Mutating a minibinder against a carrier domain of tyrocidine synthase 2

A phenylalanine stood out as the only aromatic residue in a helical site on the target, a carrier domain of tyrocidine synthase 2 from Brevibacillus parabrevis. A 90-residue minibinder was placed against this site and mutated, and each mutant was compared with the parent sequence, meaning the best design up to that point. All the complexes were computer models, and every binding outcome was predicted from them rather than measured.

Target sequence: APQTELEQLLAGIWADVLGIKQVGTQDNFFELGGDSIKAIQVSTRLNASGWTLAMKELFQYPTIEEAALRVIPNS

Starting binder sequence: MPLKDMSPEQLLKVFDKFLDMAEIAVIGQDAADIMAYKELKRKKKEFDNMSDEEREKNYEELVSIVKTLIQLIGLIRGKGFSNKYAYLMQ

Co-folded model of the target and the binder:
Amino acid sequence: APQTELEQLLAGIWADVLGIKQVGTQDNFFELGGDSIKAIQVSTRLNASGWTLAMKELFQYPTIEEAALRVIPNS
Amino acid sequence: MPLKDMSPEQLLKVFDKFLDMAEIAVIGQDAADIMAYKELKRKKKEFDNMSDEEREKNYEELVSIVKTLIQLIGLIRGKGFSNKYAYLMQ
């Protein structure tokens, strides 16, 4: 289960973008049906909330617990 | 006019316009950004090969794809670009 505010934000965004009810912190975005087009949508929603996650980071760190460590605040 | 209010023909012209912008925007970007652009371009070719009837059946997907293309460019270029084209995204 997501433990931090940031993990909770990511879980909500992933669930919405992927069209599923819940995402666990160890679930792999691409195994759940994510792709490069959906990755754009994740990054865009996160950016609107004040945070940046580069798409390359999502490809390399595709779980919420990993990706949350790569998120930085917007400039 | 928002993208969702456009005809499929209008959407395809807008799609081409933003693909031209994205081609320039991805120069020098990460492989992930370039791959996303190439996939969006491939999707445009799919719609180009559709009949008018098929485009109508897939209208919501077409709107979503054009929105996503604009979002990709916005992630690369920043708030100035996103604000300029926010009206399309309504």

The phenylalanine, F59, formed one patch of the target with M55 and K56. In the binder's second helix, A32 touched all three, M35 lay against F59 and D33 against M55, while D30 in the preceding loop made a salt bridge to K56. Further along that helix, A36 met target I40, and E39, L40 and K43 gathered around target I37.

In the binder's third helix, T68 rested on target I37 and I40 and hydrogen-bonded to target Q41. Binder Q71 met target T44, L72 met target I40, and L75 reached across target I40, S43 and N47.

The first mutant combined F to W at position 15, T to S at position 68 and L to V at position 69, and it was predicted to improve binding slightly. Positions 15 and 69, in the first and third helices, made no lasting contact with the target before or after. Serine at 68 kept a hydroxyl and the hydrogen bond to target Q41, but without threonine's methyl group it no longer touched I37 or I40. The gain could not be assigned to any one mutation, and all three entered the parent sequence.

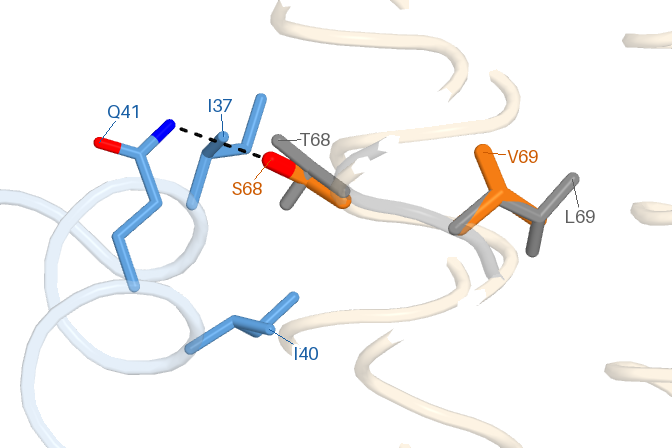
T to S at position 68 and L to V at position 69, with old side chains in gray, new ones in orange, and target I37, I40 and Q41 in blue. Each close-up shows one of several predicted models, with close polar atoms joined by dashes; only those that persist from model to model count as bonds in the text.

With S to Q at position 64, predicted binding was slightly weaker. In the parent sequence this third-helix serine hydrogen-bonded to target Q41, whereas glutamine only grazed it, perhaps because its polar end reached too far. Binder D30 also lost its salt bridge, and binder D33 and L75 parted from target M55 and I40, respectively. The serine stayed.

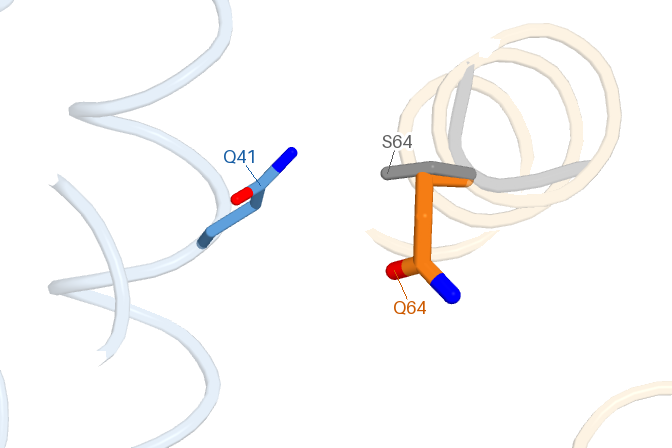
S to Q at position 64, beside target Q41.

A to V at position 31 together with S to N at position 64 was predicted to be neutral. Neither residue at 31, in the second helix, engaged the target. Asparagine at 64, like glutamine, gave up the hydrogen bond to target Q41, and binder L75 again left target I40. That bond therefore seemed to be worth little, although the valine could have masked a small cost. Neither mutation was kept.

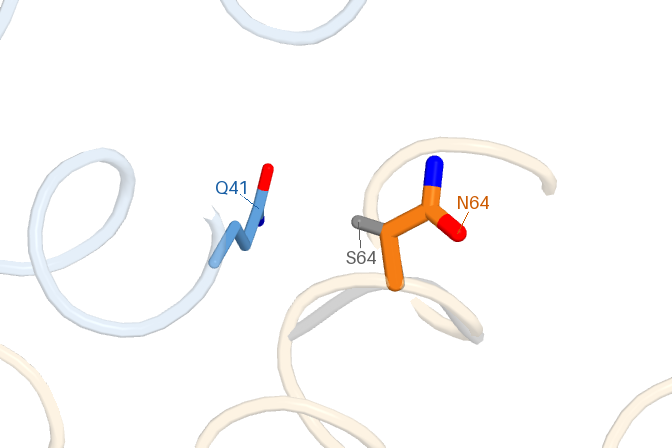
S to N at position 64, with target Q41.

The next mutant carried Q to E at position 10, V to I at position 14 and D to Y at position 33, and predicted binding was about the same. The two first-helix positions lay outside the interface. Despite its size, tyrosine at 33 only brushed target M55, which the aspartate had leaned against, and the salt bridge from binder D30 to target K56 disappeared. The parent sequence was unchanged.

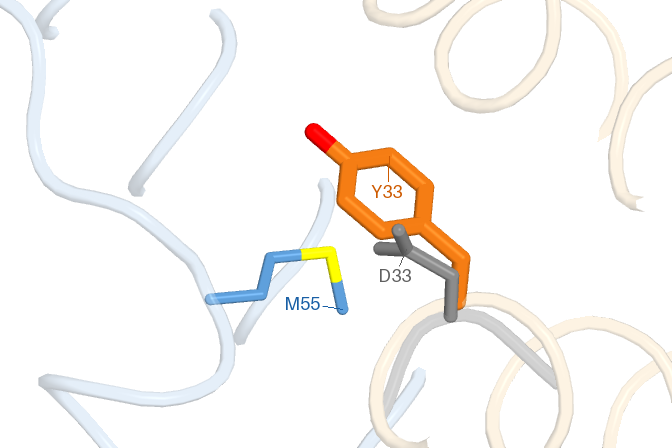
D to Y at position 33, near target M55.

A to E at position 32 was predicted to be strongly deleterious. Alanine's methyl group had nestled among target M55, K56 and F59, but with glutamate the binder could not be placed reliably, so there were no new contacts to read. One possible cause was the crowding of another negative charge between binder D30 and D33, against a partly nonpolar surface. The mutation was discarded.

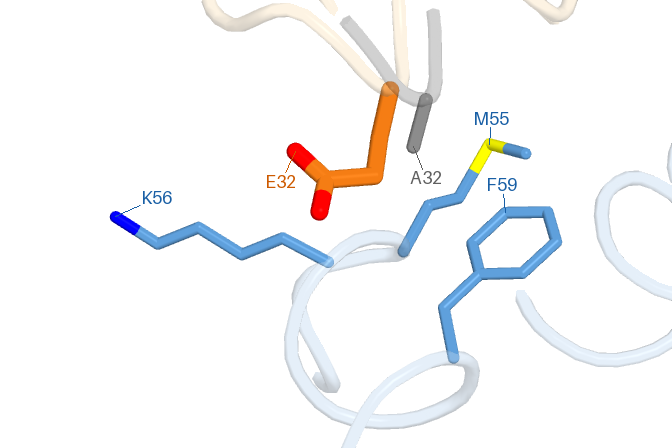
A to E at position 32, with target M55, K56 and F59.

Pairing Q to E at position 29 with S to A at position 82 left predicted binding essentially unchanged. Position 29 sat in a loop and 82 in the fourth helix, and neither held a contact with the target in either form. Elsewhere, binder E39 came near the similarly charged target D35, and binder L75 lost touch with target I40, at no evident net cost. The pair was not carried forward.

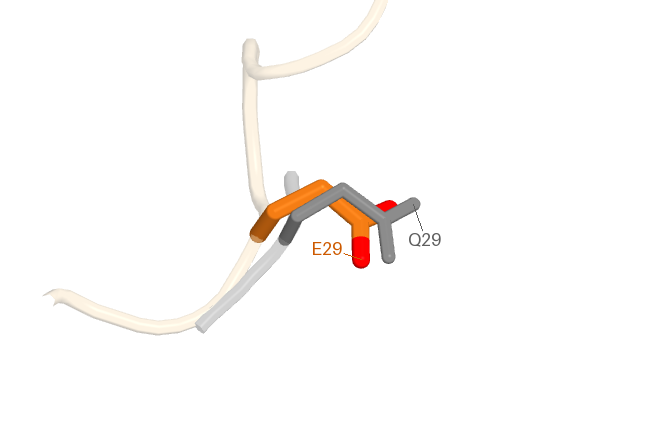
Q to E at position 29, with no target residue near enough to be drawn.

D to I at position 33 gave a better predicted binder. The contacts did not readily explain why: isoleucine only skimmed target M55 and binder D30 lost its salt bridge, although binder A36 gained a contact with target S36. Removing a charge beside a methionine may have helped. However, the earlier tyrosine mutant had removed that charge without benefit, so isoleucine's more compact shape may also have mattered. I33 joined the parent sequence.

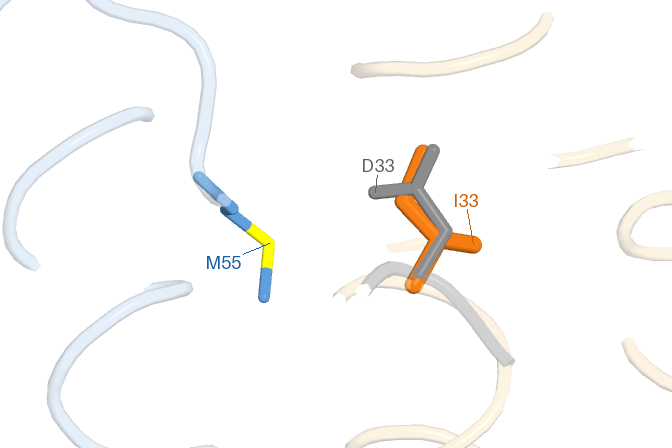
D to I at position 33, next to target M55.

L to W at position 72 with L to T at position 75 was predicted to impair binding severely. Tryptophan kept the contact with target I40 and also reached M55, while threonine exchanged target I40 and S43 for N47. The second helix's contacts shifted too, with binder E39 and L40 leaving target I37 and binder K43 meeting it. The bulky ring may have disturbed the fit, or the short polar threonine may have left nonpolar surface uncovered. Both leucines were retained.

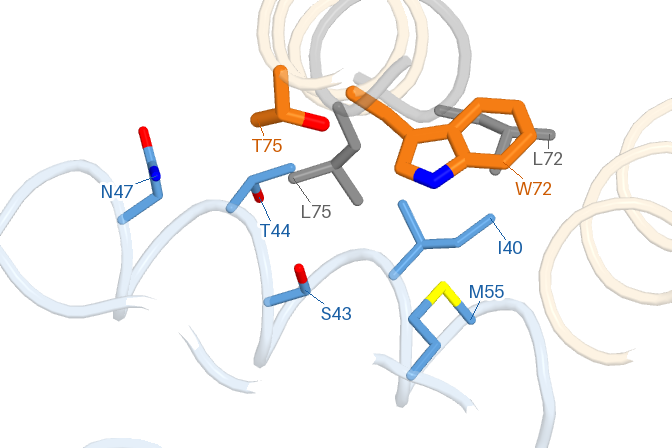
L to W at position 72 and L to T at position 75, among target I40, S43, T44, N47 and M55.

Predicted binding was weaker after A to Q at position 32. Glutamine touched target M55, K56 and F59 just as alanine had, and binder I33 settled against M55. Binder D30, however, lost target K56, and binder A36 lost target S36. Making room for the longer side chain may have loosened these nearby contacts, and the mutant was set aside.

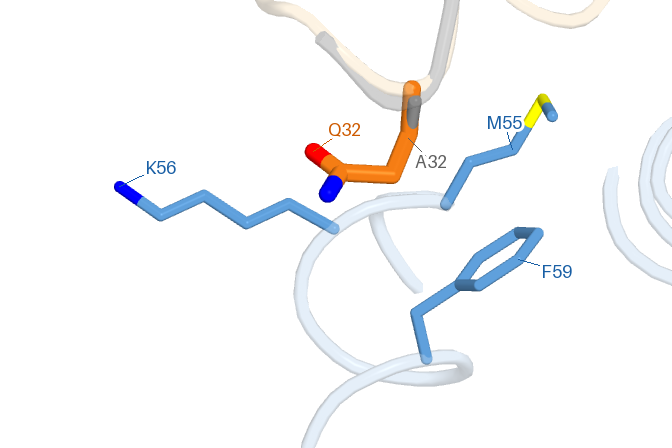
A to Q at position 32, with target M55, K56 and F59.

A to L at position 36 produced a much poorer predicted binder. Leucine preserved alanine's contacts with target S36 and I40 and extended to M55 and F59. Meanwhile, binder D30, A32 and L75 lost their respective contacts with target K56, M55 and I40. The leucine probably acted as a wedge where the two proteins came close, showing how one residue can gain contacts at the expense of the whole interface. Alanine remained.

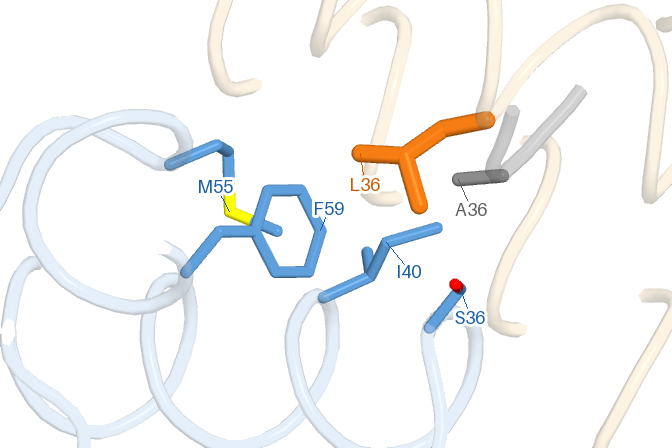
A to L at position 36, amid target S36, I40, M55 and F59.

The combination of E to V at position 39 and L to S at position 75 was predicted to be highly deleterious. Glutamate had lain along target I37 and leucine against target I40 and S43, but the mutant yielded no trustworthy bound arrangement. Both mutants with a small polar residue at 75 had now fared badly, which suggested a need for nonpolar bulk there, though each carried a second mutation. The parent sequence stood.

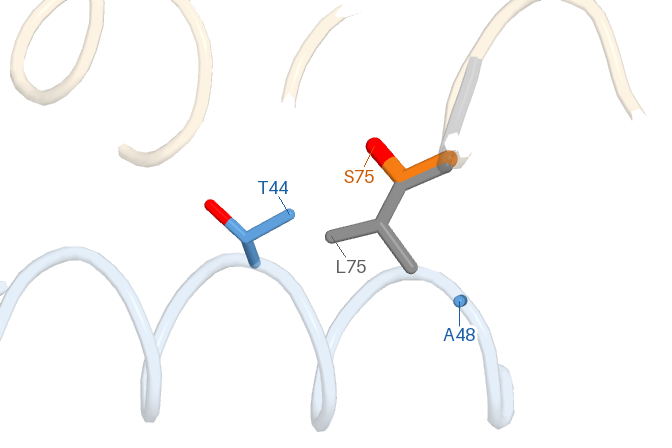
L to S at position 75, with the old binder laid onto the new pose and target T44 and A48 drawn.

K to N at position 38 plus E to D at position 39 was predicted to be slightly beneficial. Position 38, in the second helix, stayed clear of the target. Aspartate at 39 kept the contact with target I37 and added a hydrogen bond to target S36, which binder A36 ceased to touch. The shorter acid plausibly held its carboxylate at a better distance from the serine hydroxyl, although an indirect effect of N38 could not be excluded. Both mutations passed into the parent sequence.

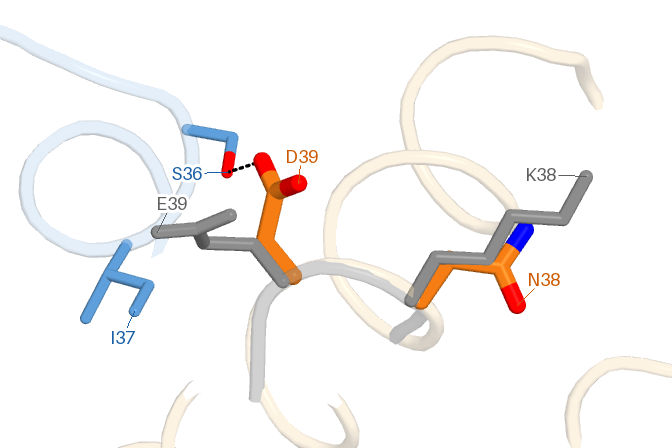
E to D at position 39 and K to N at position 38, with target S36 and I37.

For M to H at position 35 with S to Y at position 68, predicted binding was far weaker. Histidine abandoned methionine's contact with target F59 and hydrogen-bonded to target S36, while tyrosine lay against target I37 and Q41 and still bonded to Q41. The hydrogen bonds from binder D39 and S64 were both lost. Uncovering the phenylalanine or crowding the region around Q41 could each have been responsible, and neither mutation was adopted.

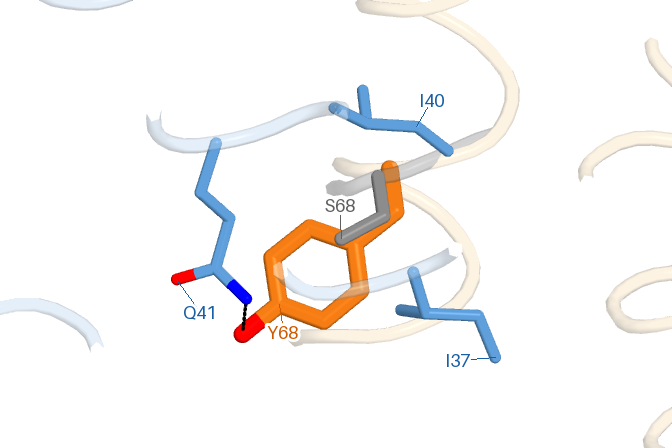
S to Y at position 68, with target I37, I40 and Q41.

On its own, M to I at position 35 was predicted to be neutral. Isoleucine took over the contact with target F59, and the rest of the interface was undisturbed. The aromatic ring seemed to accept a flexible or a branched nonpolar partner about equally well. The parent sequence kept its methionine.

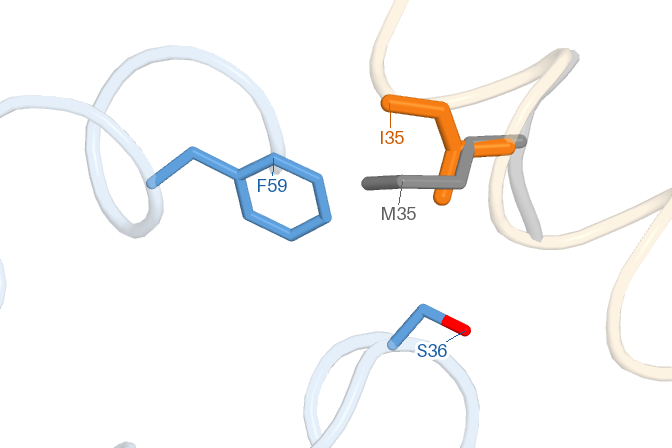
M to I at position 35, near target S36 and F59.

A mutant with A to M at position 32, A to D at position 36 and D to H at position 39 was predicted to impair binding greatly. The original residues had together spanned the site from target F59 to I37, and their replacement left the binder's placement uncertain. A charge facing the nonpolar target I40 was a reasonable suspect, as was the loss of the aspartate that bonded to target S36, but the effects could not be separated. All three were dropped.

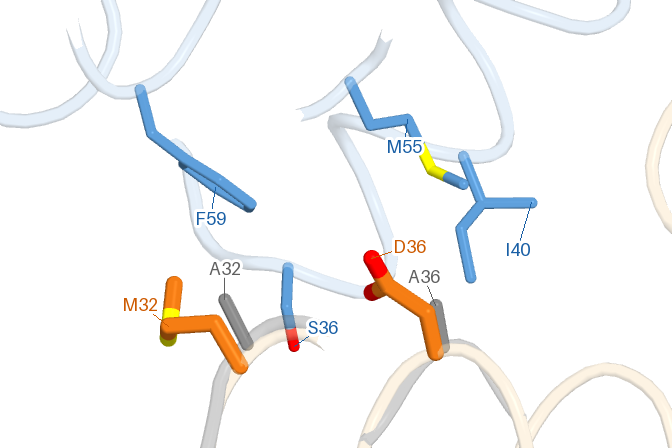
A to M at position 32 and A to D at position 36, with the old binder overlaid on the new pose beside target S36, I40, M55 and F59.

D to Q at position 39 with S to F at position 68 made a far poorer predicted binder. The parent residues had hydrogen-bonded to target S36 and Q41, respectively, and no dependable complex emerged for the mutant. Phenylalanine has no hydroxyl to offer Q41, but the tyrosine mutant had kept that bond and also suffered. Bulk at 68 was thus a possible shared cause, although neither ring was tested alone. This mutant was rejected.

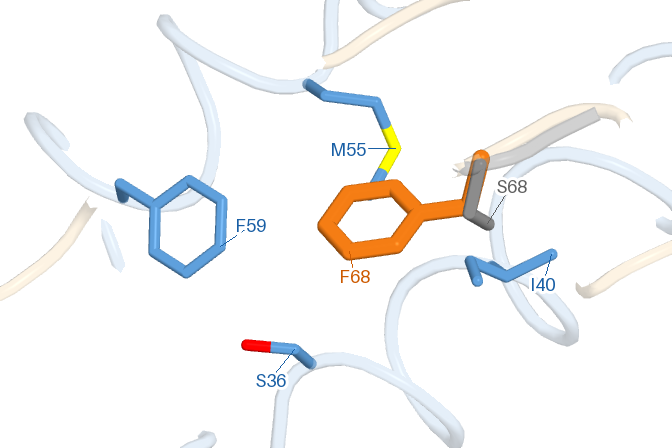
S to F at position 68, with the old binder superimposed on the new pose and target S36, I40, M55 and F59 shown.

A to E at position 32 then came up again, on the current parent sequence, and was predicted to be neutral. Glutamate lay against target M55, K56 and F59, and binder I33 gained M55, while binder D30 lost target K56 and binder D39 lost target I37. Since this mutation's earlier, strongly deleterious prediction, the parent sequence had acquired I33, N38 and D39. Removal of the neighboring acid at 33 may have made a new charge tolerable, a reminder that a mutation's effect depends on its background. With no gain, alanine was kept.

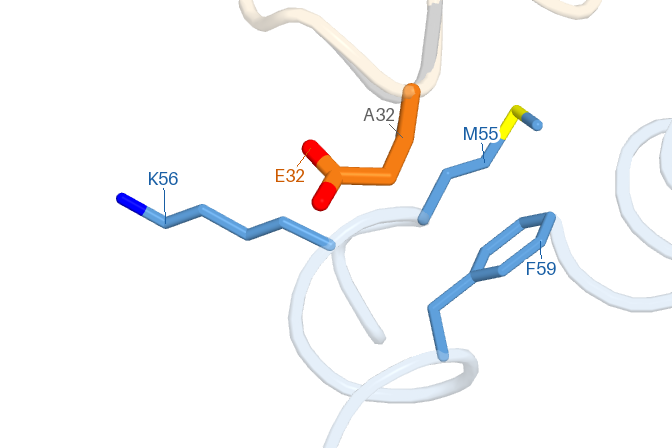
A to E at position 32, alongside target M55, K56 and F59.

A to F at position 32 combined with M to R at position 35 was predicted to impair binding. The new phenylalanine touched target K56 and F59 but not M55, and arginine made only glancing contact with target S36 and F59. Binder I33 gained target M55, and binder D39 slipped off target I37. Giving target F59 a charged neighbor in place of a nonpolar one may have been costly, as may the large ring at 32. Neither was retained.

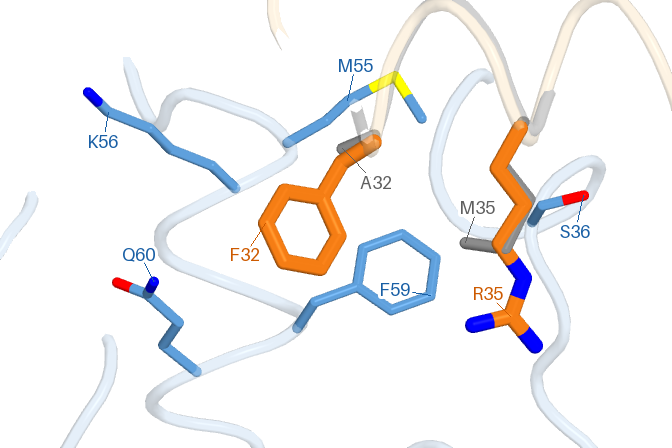
A to F at position 32 and M to R at position 35, with target S36, M55, K56, F59 and Q60.

With L to M at position 40, predicted binding was weaker. Methionine kept leucine's contact with target I37 and also reached target I40. Binder M35 and A36 now met target S36 and binder I33 met target M55, while binder A32 lost target K56. These mostly added contacts did not explain the decline, though branched leucine may simply have fitted better than the more flexible methionine. Leucine stayed.

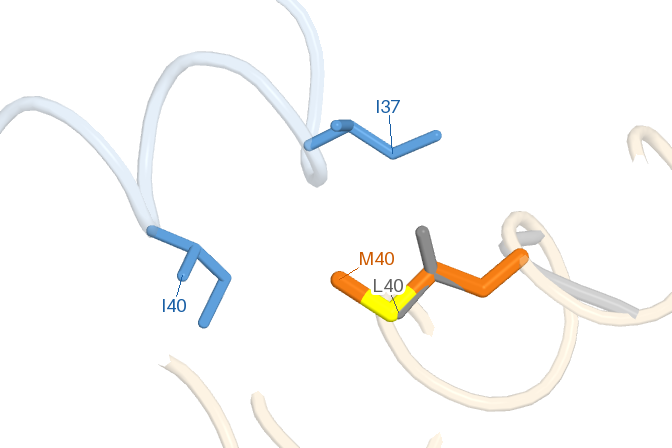
L to M at position 40 of the binder, with target I37 and I40.

The best design overall was the parent sequence that arose from the mutations at 38 and 39, and it was a far better predicted binder than the starting design. It carried F to W at position 15, D to I at position 33, K to N at position 38, E to D at position 39, T to S at position 68 and L to V at position 69.

Final binder sequence: MPLKDMSPEQLLKVWDKFLDMAEIAVIGQDAAIIMAYNDLKRKKKEFDNMSDEEREKNYEELVSIVKSVIQLIGLIRGKGFSNKYAYLMQ

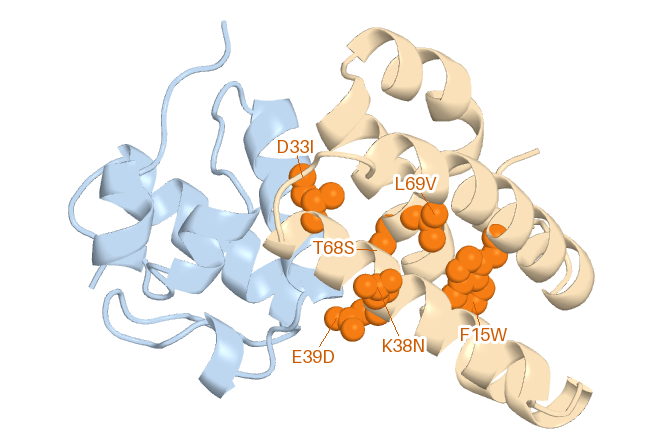
The whole final complex, with the target in pale blue, the binder in pale orange and the side chains that differ from the start as orange spheres.

Taken together, the predictions favored a binder that laid two helices closely against this target, with small residues where the fit seemed tight. Alanine suited position 36, opposite target I40, and was the most dependable choice at 32, against target M55, K56 and F59. Medium-sized nonpolar side chains suited the surrounding positions: methionine or isoleucine at 35 for target F59, leucine at 40 for target I37, and leucines at 72 and 75 for target I40. Isoleucine in place of aspartate at 33 was the only predicted gain traced to a single mutation.

Around this core, the predictions favored short polar side chains, with aspartate at 39 bonding to target S36 and serines at 64 and 68 bonding to target Q41. Binder Q71 and D30 rested against target T44 and K56, and a salt bridge to that lysine appeared dispensable. The predictions argued directly against leucine at 36, methionine at 40 and glutamine at 32, and against glutamate at 32 in the background that still held D33. Less certainly, because those mutations came in combinations, they disfavored aromatic bulk at 32, 68 or 72 and polar or charged replacements at 35, 36 or 75.